# Editing a minibinder against Cardinium thioredoxin

The binder covered a patch of Cardinium thioredoxin where a helix, a strand and neighbouring loops meet, placing a few aliphatic side chains among polar ones. Every effect on binding described here came from predicted structures, and neither structures nor outcomes were measured in a laboratory.

Target sequence: MPFNLRLFELMDQNIIDITDAQFDKVISQHKLVLVDFWAPWCGPCLQLAPVIEQIATIYNGKALVVKLNISENSKTPSRYFISTIPTMLLFYEGQQVDRLVGNLPITQIQPSLDKYLP

Starting binder, 92 residues: QEFDPAEASSELFSKPTVSREEKQRYVDIFREHGLISDFIVSFQLAIQSYKSRVVDAEDRGESPEKIESVKETAEEQIALDKEMIEEAKALQ

Structure prediction before any mutation:
């Protein structure tokens, strides 16, 4: 019983790598989802990574944070018109509600998430 | 009938709990089809779903007894999923 809070901390989930095939299920089955579109050759994407890790930790259980490698997954970036990376899309109840472009500090990401939390 | 990894993963996400035997059956099927990476992602997503159920129950103001029941279920399922994820990673 008291183990639940410790379990969340010990199992603090790193950002989950998802594919085009998994995308629709992810945004439909989770209430608030932040999707990081990135590529391994993208320096600014790599600079954003620790900020995304902080977001995943802060919003553990409240928002799902995933990333999609555009070098290996072209369908989703095309569908959402991702023309530059890093780009984050925010989905609430299956619908895109925000687009955050570039290597942003955490203070420019948190307000978008907080808008959809109680 | 042909194995469909998307359908199998959807089954894991749709259930409130999944037994160890049922999870092992899916692991074995995924392994036979060379899809261990897909299984790992599916279990990672399931862990996030269990966490969200606890937060949702707290946000709804459920009774302390109900919240504890949801936490216990989440704790058991997350621990099992994490164990099976680590086992799967060791096989890659």
């Amino acid at each position: 019983m008291p183990f639940n809070l410790r379990l969340f901390e010990l199992m603090d989930q790193n950002i989950i790598d998802i594919t085009d095939a998994q995308f629709d299920k992810v945004i439909s089955q989770h209430k608030l989802v932040l999707v990081d579109f990135w590529a391994p050759w993208c320096g600014p994407c790599l600079q954003l990574a620790p900020v995304i890790e902080q977001i995943a930790t802060i919003y553990n259980g409240k928002a799902l944070v995933v990333k999609l490698n555009i070098s290996e997954n072209s369908k989703t970036p095309s569908r959402y018109f991702i023309s530059t990376i890093p780009t984050m899309l925010l989905f609430y109840e299956g619908q895109q509600v925000d687009r955050l472009v570039g290597n942003l500090p955490i203070t420019q990401i948190q307000p978008s998430l907080d808008k959809y939390l109680p | 009938q042909e194995f469909d990894p998307a359908e199998a993963s959807s089954e894991l996400f749709s259930k409130p709990t999944v037994s160890r035997e049922e999870k092992q059956r899916y692991v074995d099927i995924f392994r036979e089809h060379g899809l261990i990476s897909d299984f790992i992602v599916s279990f990672q997503l399931a862990i996030q779903s269990y966490k969200s159920r606890v937060v949702d129950a707290e946000d709804r103001g459920e009774s302390p007894e109900k919240i504890e029941s949801v936490k216990e279920t989440a704790e058991e399922q997350i621990a099992l999923d994490k164990e099976m994820i680590e086992e799967a990673k060791a096989l890659q």

The starting design, the first lead, engaged the target through helix 3. Its Val41 rested on target Gln22, Gln44 on Ile16, Leu45 on Ile16 and Val26, Gln48 on Leu64, and Val55 on Gly61. Binder Lys51 lay against target Asn60 and hydrogen-bonded to it. All edits below refer to binder positions.

## Round 1: Glu7Thr + Leu45Phe

With Glu7Thr + Leu45Phe, the design was expected to be a much weaker binder and was discarded. Glu7 had only grazed target Lys25, whereas Leu45 sat on hydrophobic Ile16 and Val26. The variant could not be placed confidently. An aromatic ring may have been too bulky for that patch, although neither edit was tested alone.

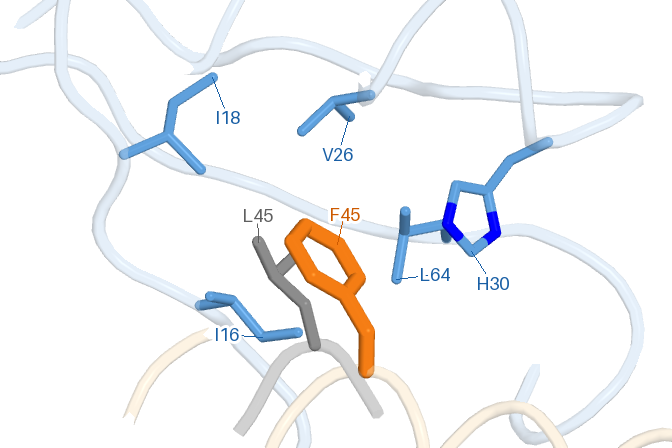
Leu45Phe near target Ile16, Val26 and Leu64, with the old side chain gray, the new one orange and target residues blue. In every panel, a dashed line is a polar contact in that particular model; the text follows the consensus of the predictions, so the two can differ.

## Round 2: Ser10His + Ser52Tyr

Ser10His + Ser52Tyr was expected to make a far weaker binder, so the lead stood. Ser10 had brushed target Lys25 and Gln29, and Ser52 had brushed Gly61. No reliable binding arrangement emerged, perhaps because one or both rings needed more room than the serines had occupied.

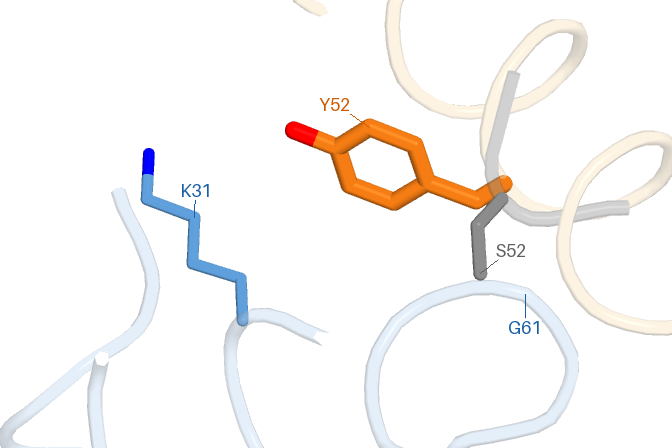
Ser52Tyr beside target Lys31 and Gly61.

## Round 3: Asp38Ser + Ser49Phe

The Asp38Ser + Ser49Phe variant was expected to be a much weaker binder and was dropped. On helix 3, Asp38 had lightly touched target Gln22, and Ser49 target His30. The new pose was uncertain, so crowding by phenylalanine was only a possible explanation.

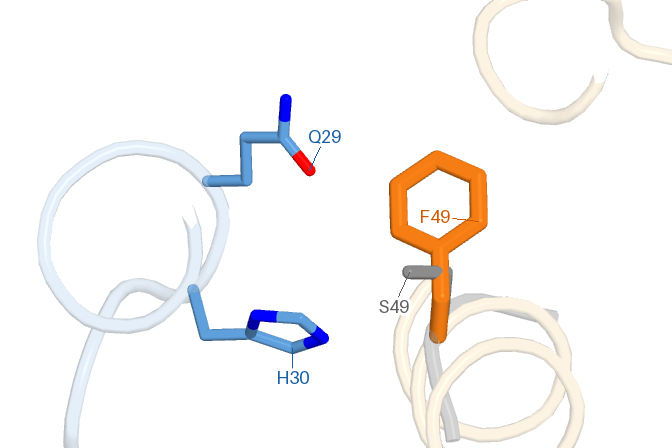
Ser49Phe, overlaid on the lead's pose, near target Gln29 and His30.

## Round 4: Ile47Ser + Lys82Phe

Ile47Ser + Lys82Phe was expected to give an about equally strong binder and was not kept. Position 47 had no persistent target contact with either side chain. Lys82 had skimmed target Leu10 and Met11, and Phe82 settled against Met11. Aromatic rings pair well with methionine, but this contact brought no net predicted gain.

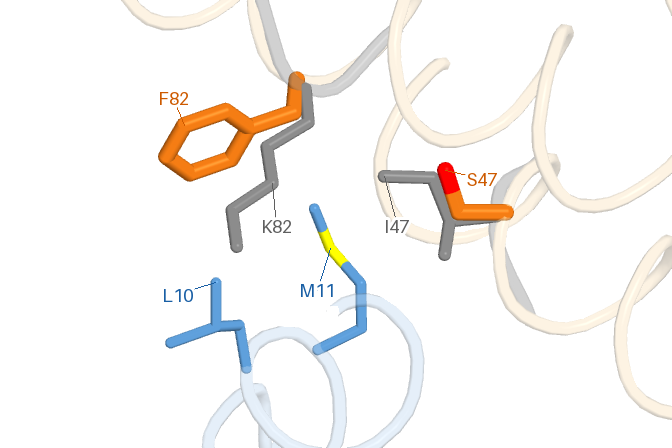
Lys82Phe and Ile47Ser with target Leu10 and Met11.

## Round 5: Glu68Pro + Ile78Val

After Glu68Pro + Ile78Val, a far weaker binder was expected, and the lead stayed. Glu68 had made no stable target contact, and Ile78 had just reached target Phe8. The variant had no dependable pose. Proline lacks the backbone hydrogen-bond donor that helices use, so it may have disturbed helix 4.

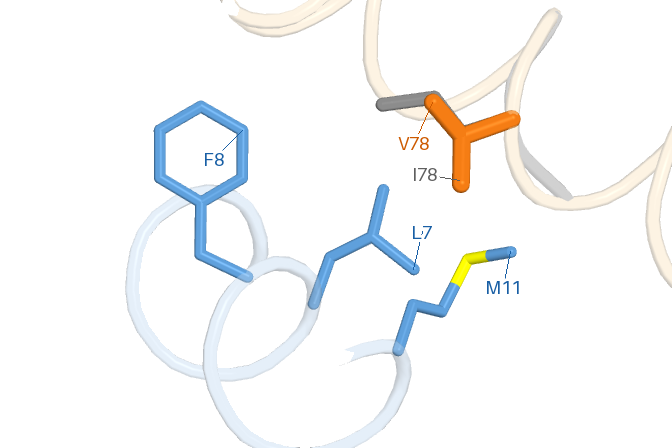
Ile78Val, overlaid on the lead's pose, near target Leu7, Phe8 and Met11.

## Round 6: Glu68Leu + Glu72Asp

Glu68Leu + Glu72Asp left expected binding about the same and was not adopted. Neither position engaged the target steadily, before or after. The tolerance of leucine suggested that position 68 did not need its negative charge.

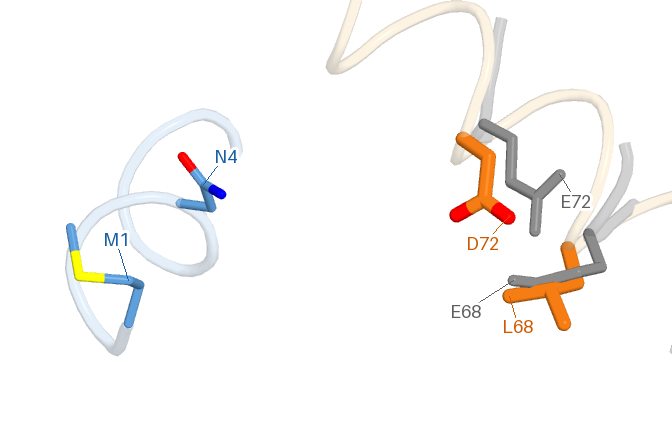
Glu72Asp and Glu68Leu with target Met1 and Asn4.

## Round 7: Ser52Ala + Glu75Leu

Carrying Ser52Ala + Glu75Leu, the design was expected to bind much like the current lead, which remained. Ala52 grazed target Gly61 as serine had, consistent with a small residue fitting there. Leu75 leaned on target Leu5, where glutamate had lacked a steady partner, yet the added hydrophobic contact brought no overall advantage.

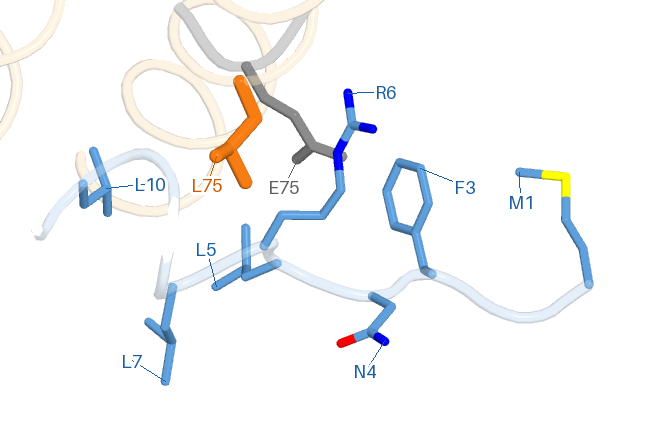
Glu75Leu among target Phe3, Leu5, Arg6, Leu7 and Leu10.

## Round 8: Lys51Glu + Lys82Gly

Lys51Glu + Lys82Gly was expected to yield a weaker binder and was rejected. Lys51 had hydrogen-bonded to target Asn60, while Lys82 had only skimmed Leu10 and Met11. The variant's placement was unreliable. Glutamate cannot replace lysine as a hydrogen-bond donor, and glycine tends to loosen helices, so either could have contributed.

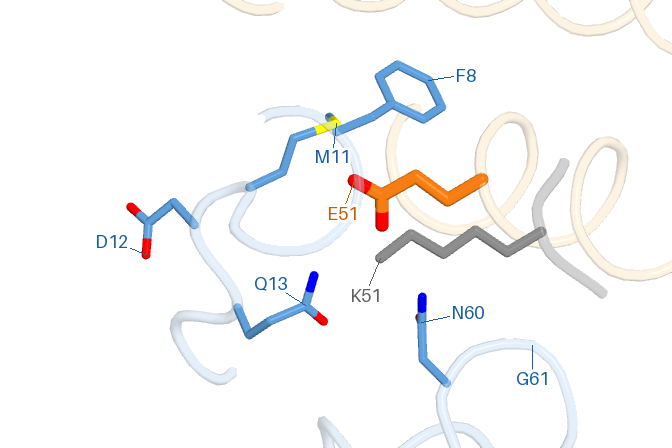
Lys51Glu near target Asp12, Asn60 and Gly61.

## Round 9: Val55Pro + Ile78Lys

With Val55Pro + Ile78Lys, a much weaker binder was expected, and neither edit survived. Val55 had covered target Gly61, and Ile78 had brushed Phe8. No convincing complex was predicted. Proline may have bent the main binding helix, while lysine brought charge to a formerly hydrophobic position.

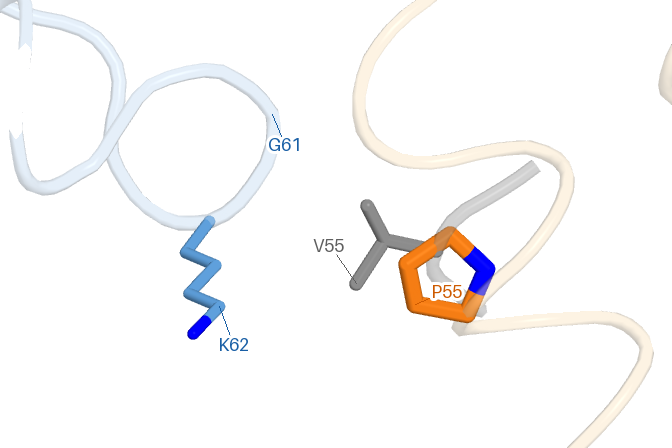
Val55Pro, overlaid on the lead's pose, beside target Gly61 and Lys62.

## Round 10: Ser10Asp + Ala74Ser

The Ser10Asp + Ala74Ser design was expected to be a comparable binder and did not replace the lead. Asp10 formed a hydrogen bond to target Gln29, which serine had scarcely reached, and position 74 remained without a steady partner. Exposed hydrogen bonds compete with water, which may explain the lack of benefit.

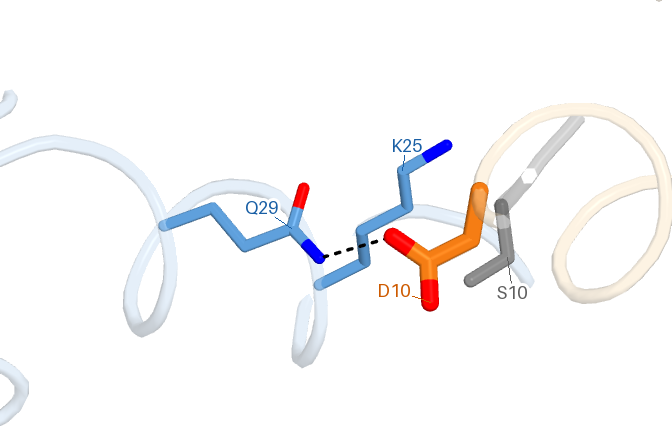
Ser10Asp beside target Lys25 and Gln29.

## Round 11: Lys51Asn + Glu68Gln

Lys51Asn + Glu68Gln was expected to produce a far weaker binder and was set aside. The variant had no trustworthy pose. Position 68 had lacked stable target contacts and had tolerated leucine, making position 51 the likelier cause. Asparagine can donate hydrogen bonds, but may have been too short to reach and lie along target Asn60.

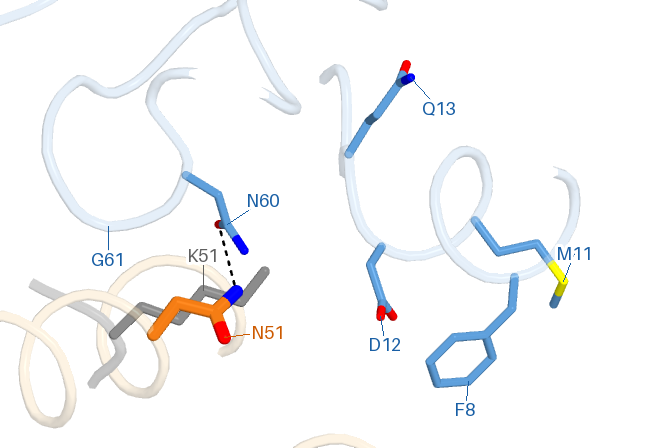
Lys51Asn near target Asp12, Asn60 and Gly61.

## Round 12: Leu45Val + Glu75Val

With Leu45Val + Glu75Val, the design was expected to be a stronger binder and became the current lead. Val45 retained target Val26 but gave up leucine's contact with Ile16. Val75 nestled against target Arg6, Leu7 and Leu10, where glutamate had held no steady contact. A more compact fit at 45, new nonpolar packing at 75, or both could have helped.

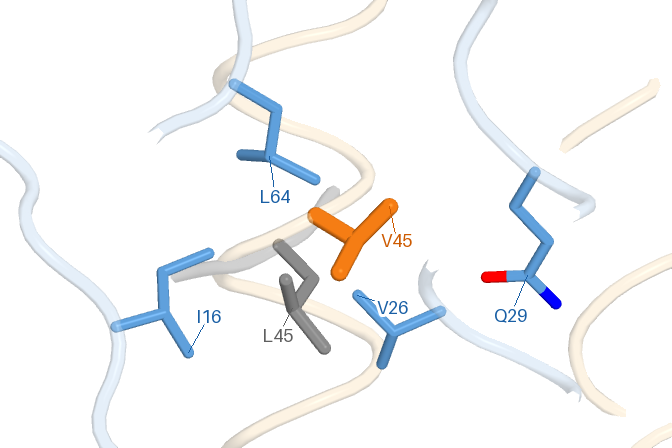
Leu45Val among target Ile16, Val26, Gln29 and Leu64.

## Round 13: Val45Ala + Lys71Ile

Val45Ala + Lys71Ile was expected to give a much weaker binder than the new lead and was discarded. Val45 had pressed against target Val26, and Lys71 had hydrogen-bonded to target Asn4. The variant could not be positioned reliably. Alanine offers less packing surface and isoleucine's side chain cannot hydrogen-bond, so both were plausible causes.

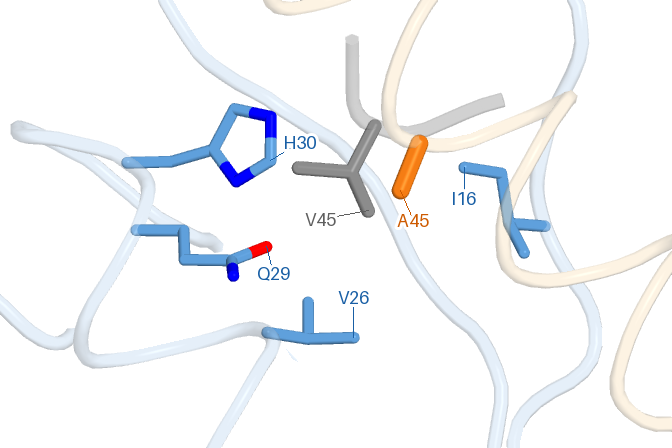
Val45Ala near target Ile16, Val26, Gln29 and His30.

## Round 14: Val45Ala + Glu72Tyr

For Val45Ala + Glu72Tyr, the expectation was again a far weaker binder, leaving the lead unchanged. Val45 had met target Val26 and Glu72 had rested on target Phe3, but the new pose was unresolved. Two large setbacks sharing alanine suggested that it underfilled position 45, although each included a second interface edit.

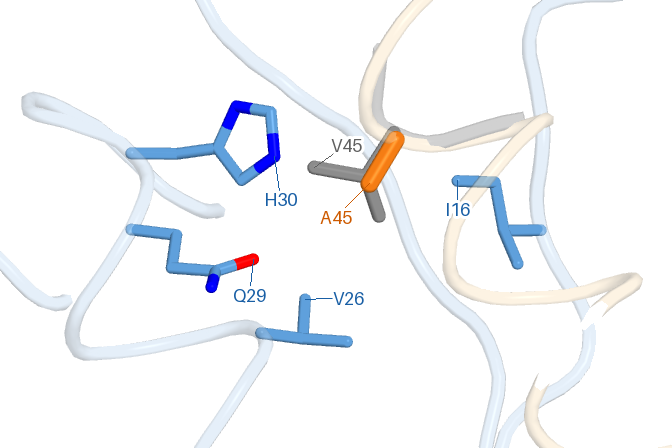
Val45Ala with target Ile16, Val26, Gln29 and His30.

## Round 15: Ala6Leu + Phe39Leu

The Ala6Leu + Phe39Leu variant was expected to be a stronger binder, and both edits were carried forward. Ala6 had contacted target Lys25, and the longer leucine reached Gln22 as well, plausibly covering the methylene groups of these polar side chains. Position 39 had no steady target contact either way, though an indirect contribution remained possible.

Elsewhere, binder Glu7 gained a salt bridge to target Lys25, while binder Phe13 and Lys51 settled on target Gln29 and Phe8, respectively. Binder Val75 lost its contact with target Leu7.

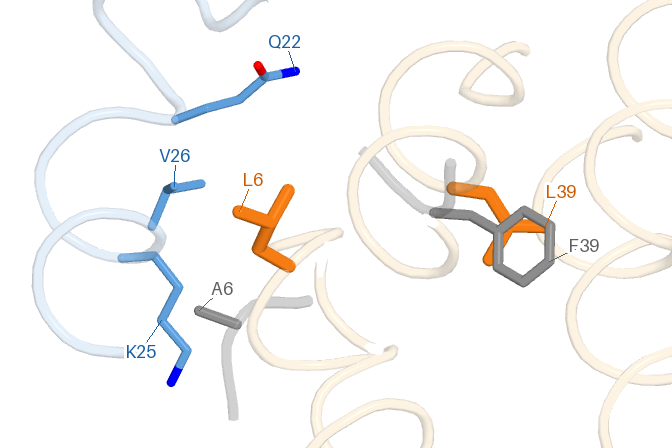
Ala6Leu and Phe39Leu with target Gln22, Lys25 and Val26.

## Round 16: Lys23Arg + Asp81Thr

Lys23Arg + Asp81Thr was expected to make a weaker binder and was not retained. Neither site touched the target consistently in either design. Binder Val45 regained target Val26, a contact absent from the current lead, but Glu7 lost its salt bridge to target Lys25. That indirect loss may have accounted for the decline.

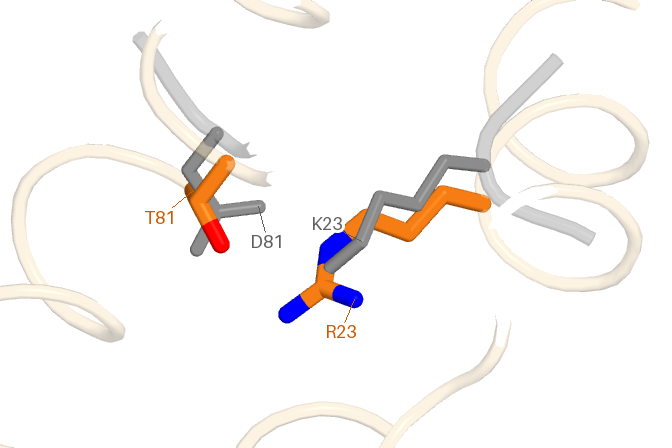
Lys23Arg and Asp81Thr, with no target residue near enough to show.

## Round 17: Val45His + Gln48Val

After Val45His + Gln48Val, the design was expected to be a much weaker binder and was dropped. In the lead, Val45 lay against target Gln29 and Gln48 against target Leu64. No credible pose remained. Histidine may have been too large or polar at 45, and valine too short at 48.

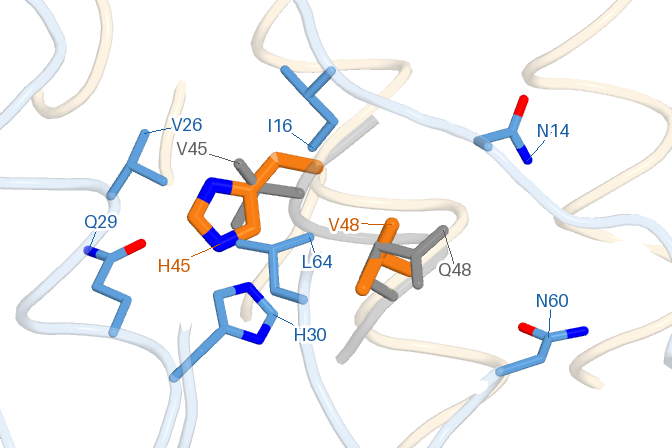
Val45His and Gln48Val near target Val26, Gln29, His30 and Leu64.

## Round 18: Ile85Val + Ala88Leu

Ile85Val + Ala88Leu was expected to yield a stronger binder, which became the current lead. Neither helix 4 position had a lasting target contact before or after, and binder Lys51 lost its packing against target Phe8. The contacts did not explain this gain.

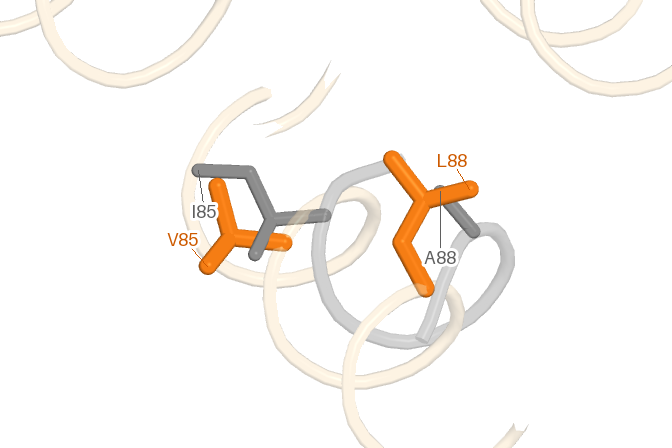
Ile85Val and Ala88Leu, with no target residue close enough to draw.

## Round 19: Phe30Tyr + Met84Phe

With Phe30Tyr + Met84Phe, a far weaker binder was expected, so the lead held. Neither position engaged the target steadily in either form, yet the pose shifted. Binder Glu7 lost its salt bridge to target Lys25. Binder Lys51 traded a hydrogen bond to the backbone of target Asp12 for a salt bridge with that residue, and Val75 picked up target Phe8. The larger side chains may have altered how the binder's helices packed together.

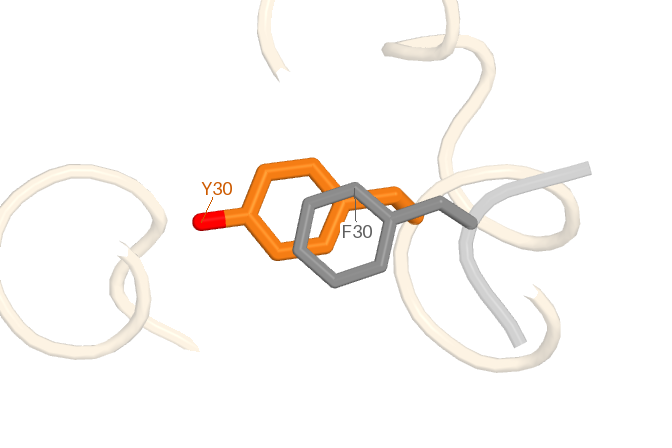
Phe30Tyr, with no target residue near enough to appear.

## The final design

The best design came from round 18 and was expected to be a much stronger binder than the start. It carried Ala6Leu + Phe39Leu + Leu45Val + Glu75Val + Ile85Val + Ala88Leu, and its interface was predicted with confidence.

Final sequence: QEFDPLEASSELFSKPTVSREEKQRYVDIFREHGLISDLIVSFQVAIQSYKSRVVDAEDRGESPEKIESVKETAVEQIALDKEMVEELKALQ

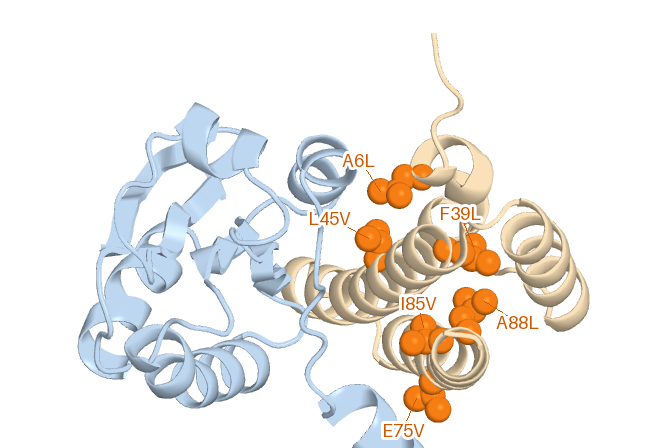
The whole final complex, with the target pale blue, the binder pale orange and side chains that differ from the start as orange spheres.

## What this target wants from a binder

The predictions favored helix 3 as the main binding element, with compact hydrophobic side chains at three positions: Val41 on target Ile16 and Gln22, Val45 on Gln29, and Val55 on Gly61 and Lys62. Binder Ile47 rested on target Asn14, though serine had been tolerated there earlier.

Polar residues completed this face. Binder Asp38 hydrogen-bonded to target Gln22, Gln44 covered Ile16 and made a backbone hydrogen bond with Asn14, and Gln48 lay across His30 and Leu64. Position 51 appeared to need a long donor, with lysine bonding to target Asn60 and the Asp12 backbone. Position 52 suited a small residue, with serine bonding to target His30 and the Gly61 backbone.

On helix 1, the predictions favored hydrophobic cover beside a complementary charge: Leu6 on target Gln22 and Lys25, Phe13 on Gln29, and Glu7 paired with Lys25. Helix 4 contacts with the target's N-terminal segment, including those of Val75, varied and were not among the final interface's main contacts.

Because edits came in pairs, the cautions remained inferences. The predictions disfavored variants with alanine or a ring at 45, rings at 10, 49 or 52, shorter side chains at 48 or 51, and proline within the helices. They also argued against treating positions away from the interface as free to change, since both such variants that lost the salt bridge to target Lys25 were expected to be weaker binders.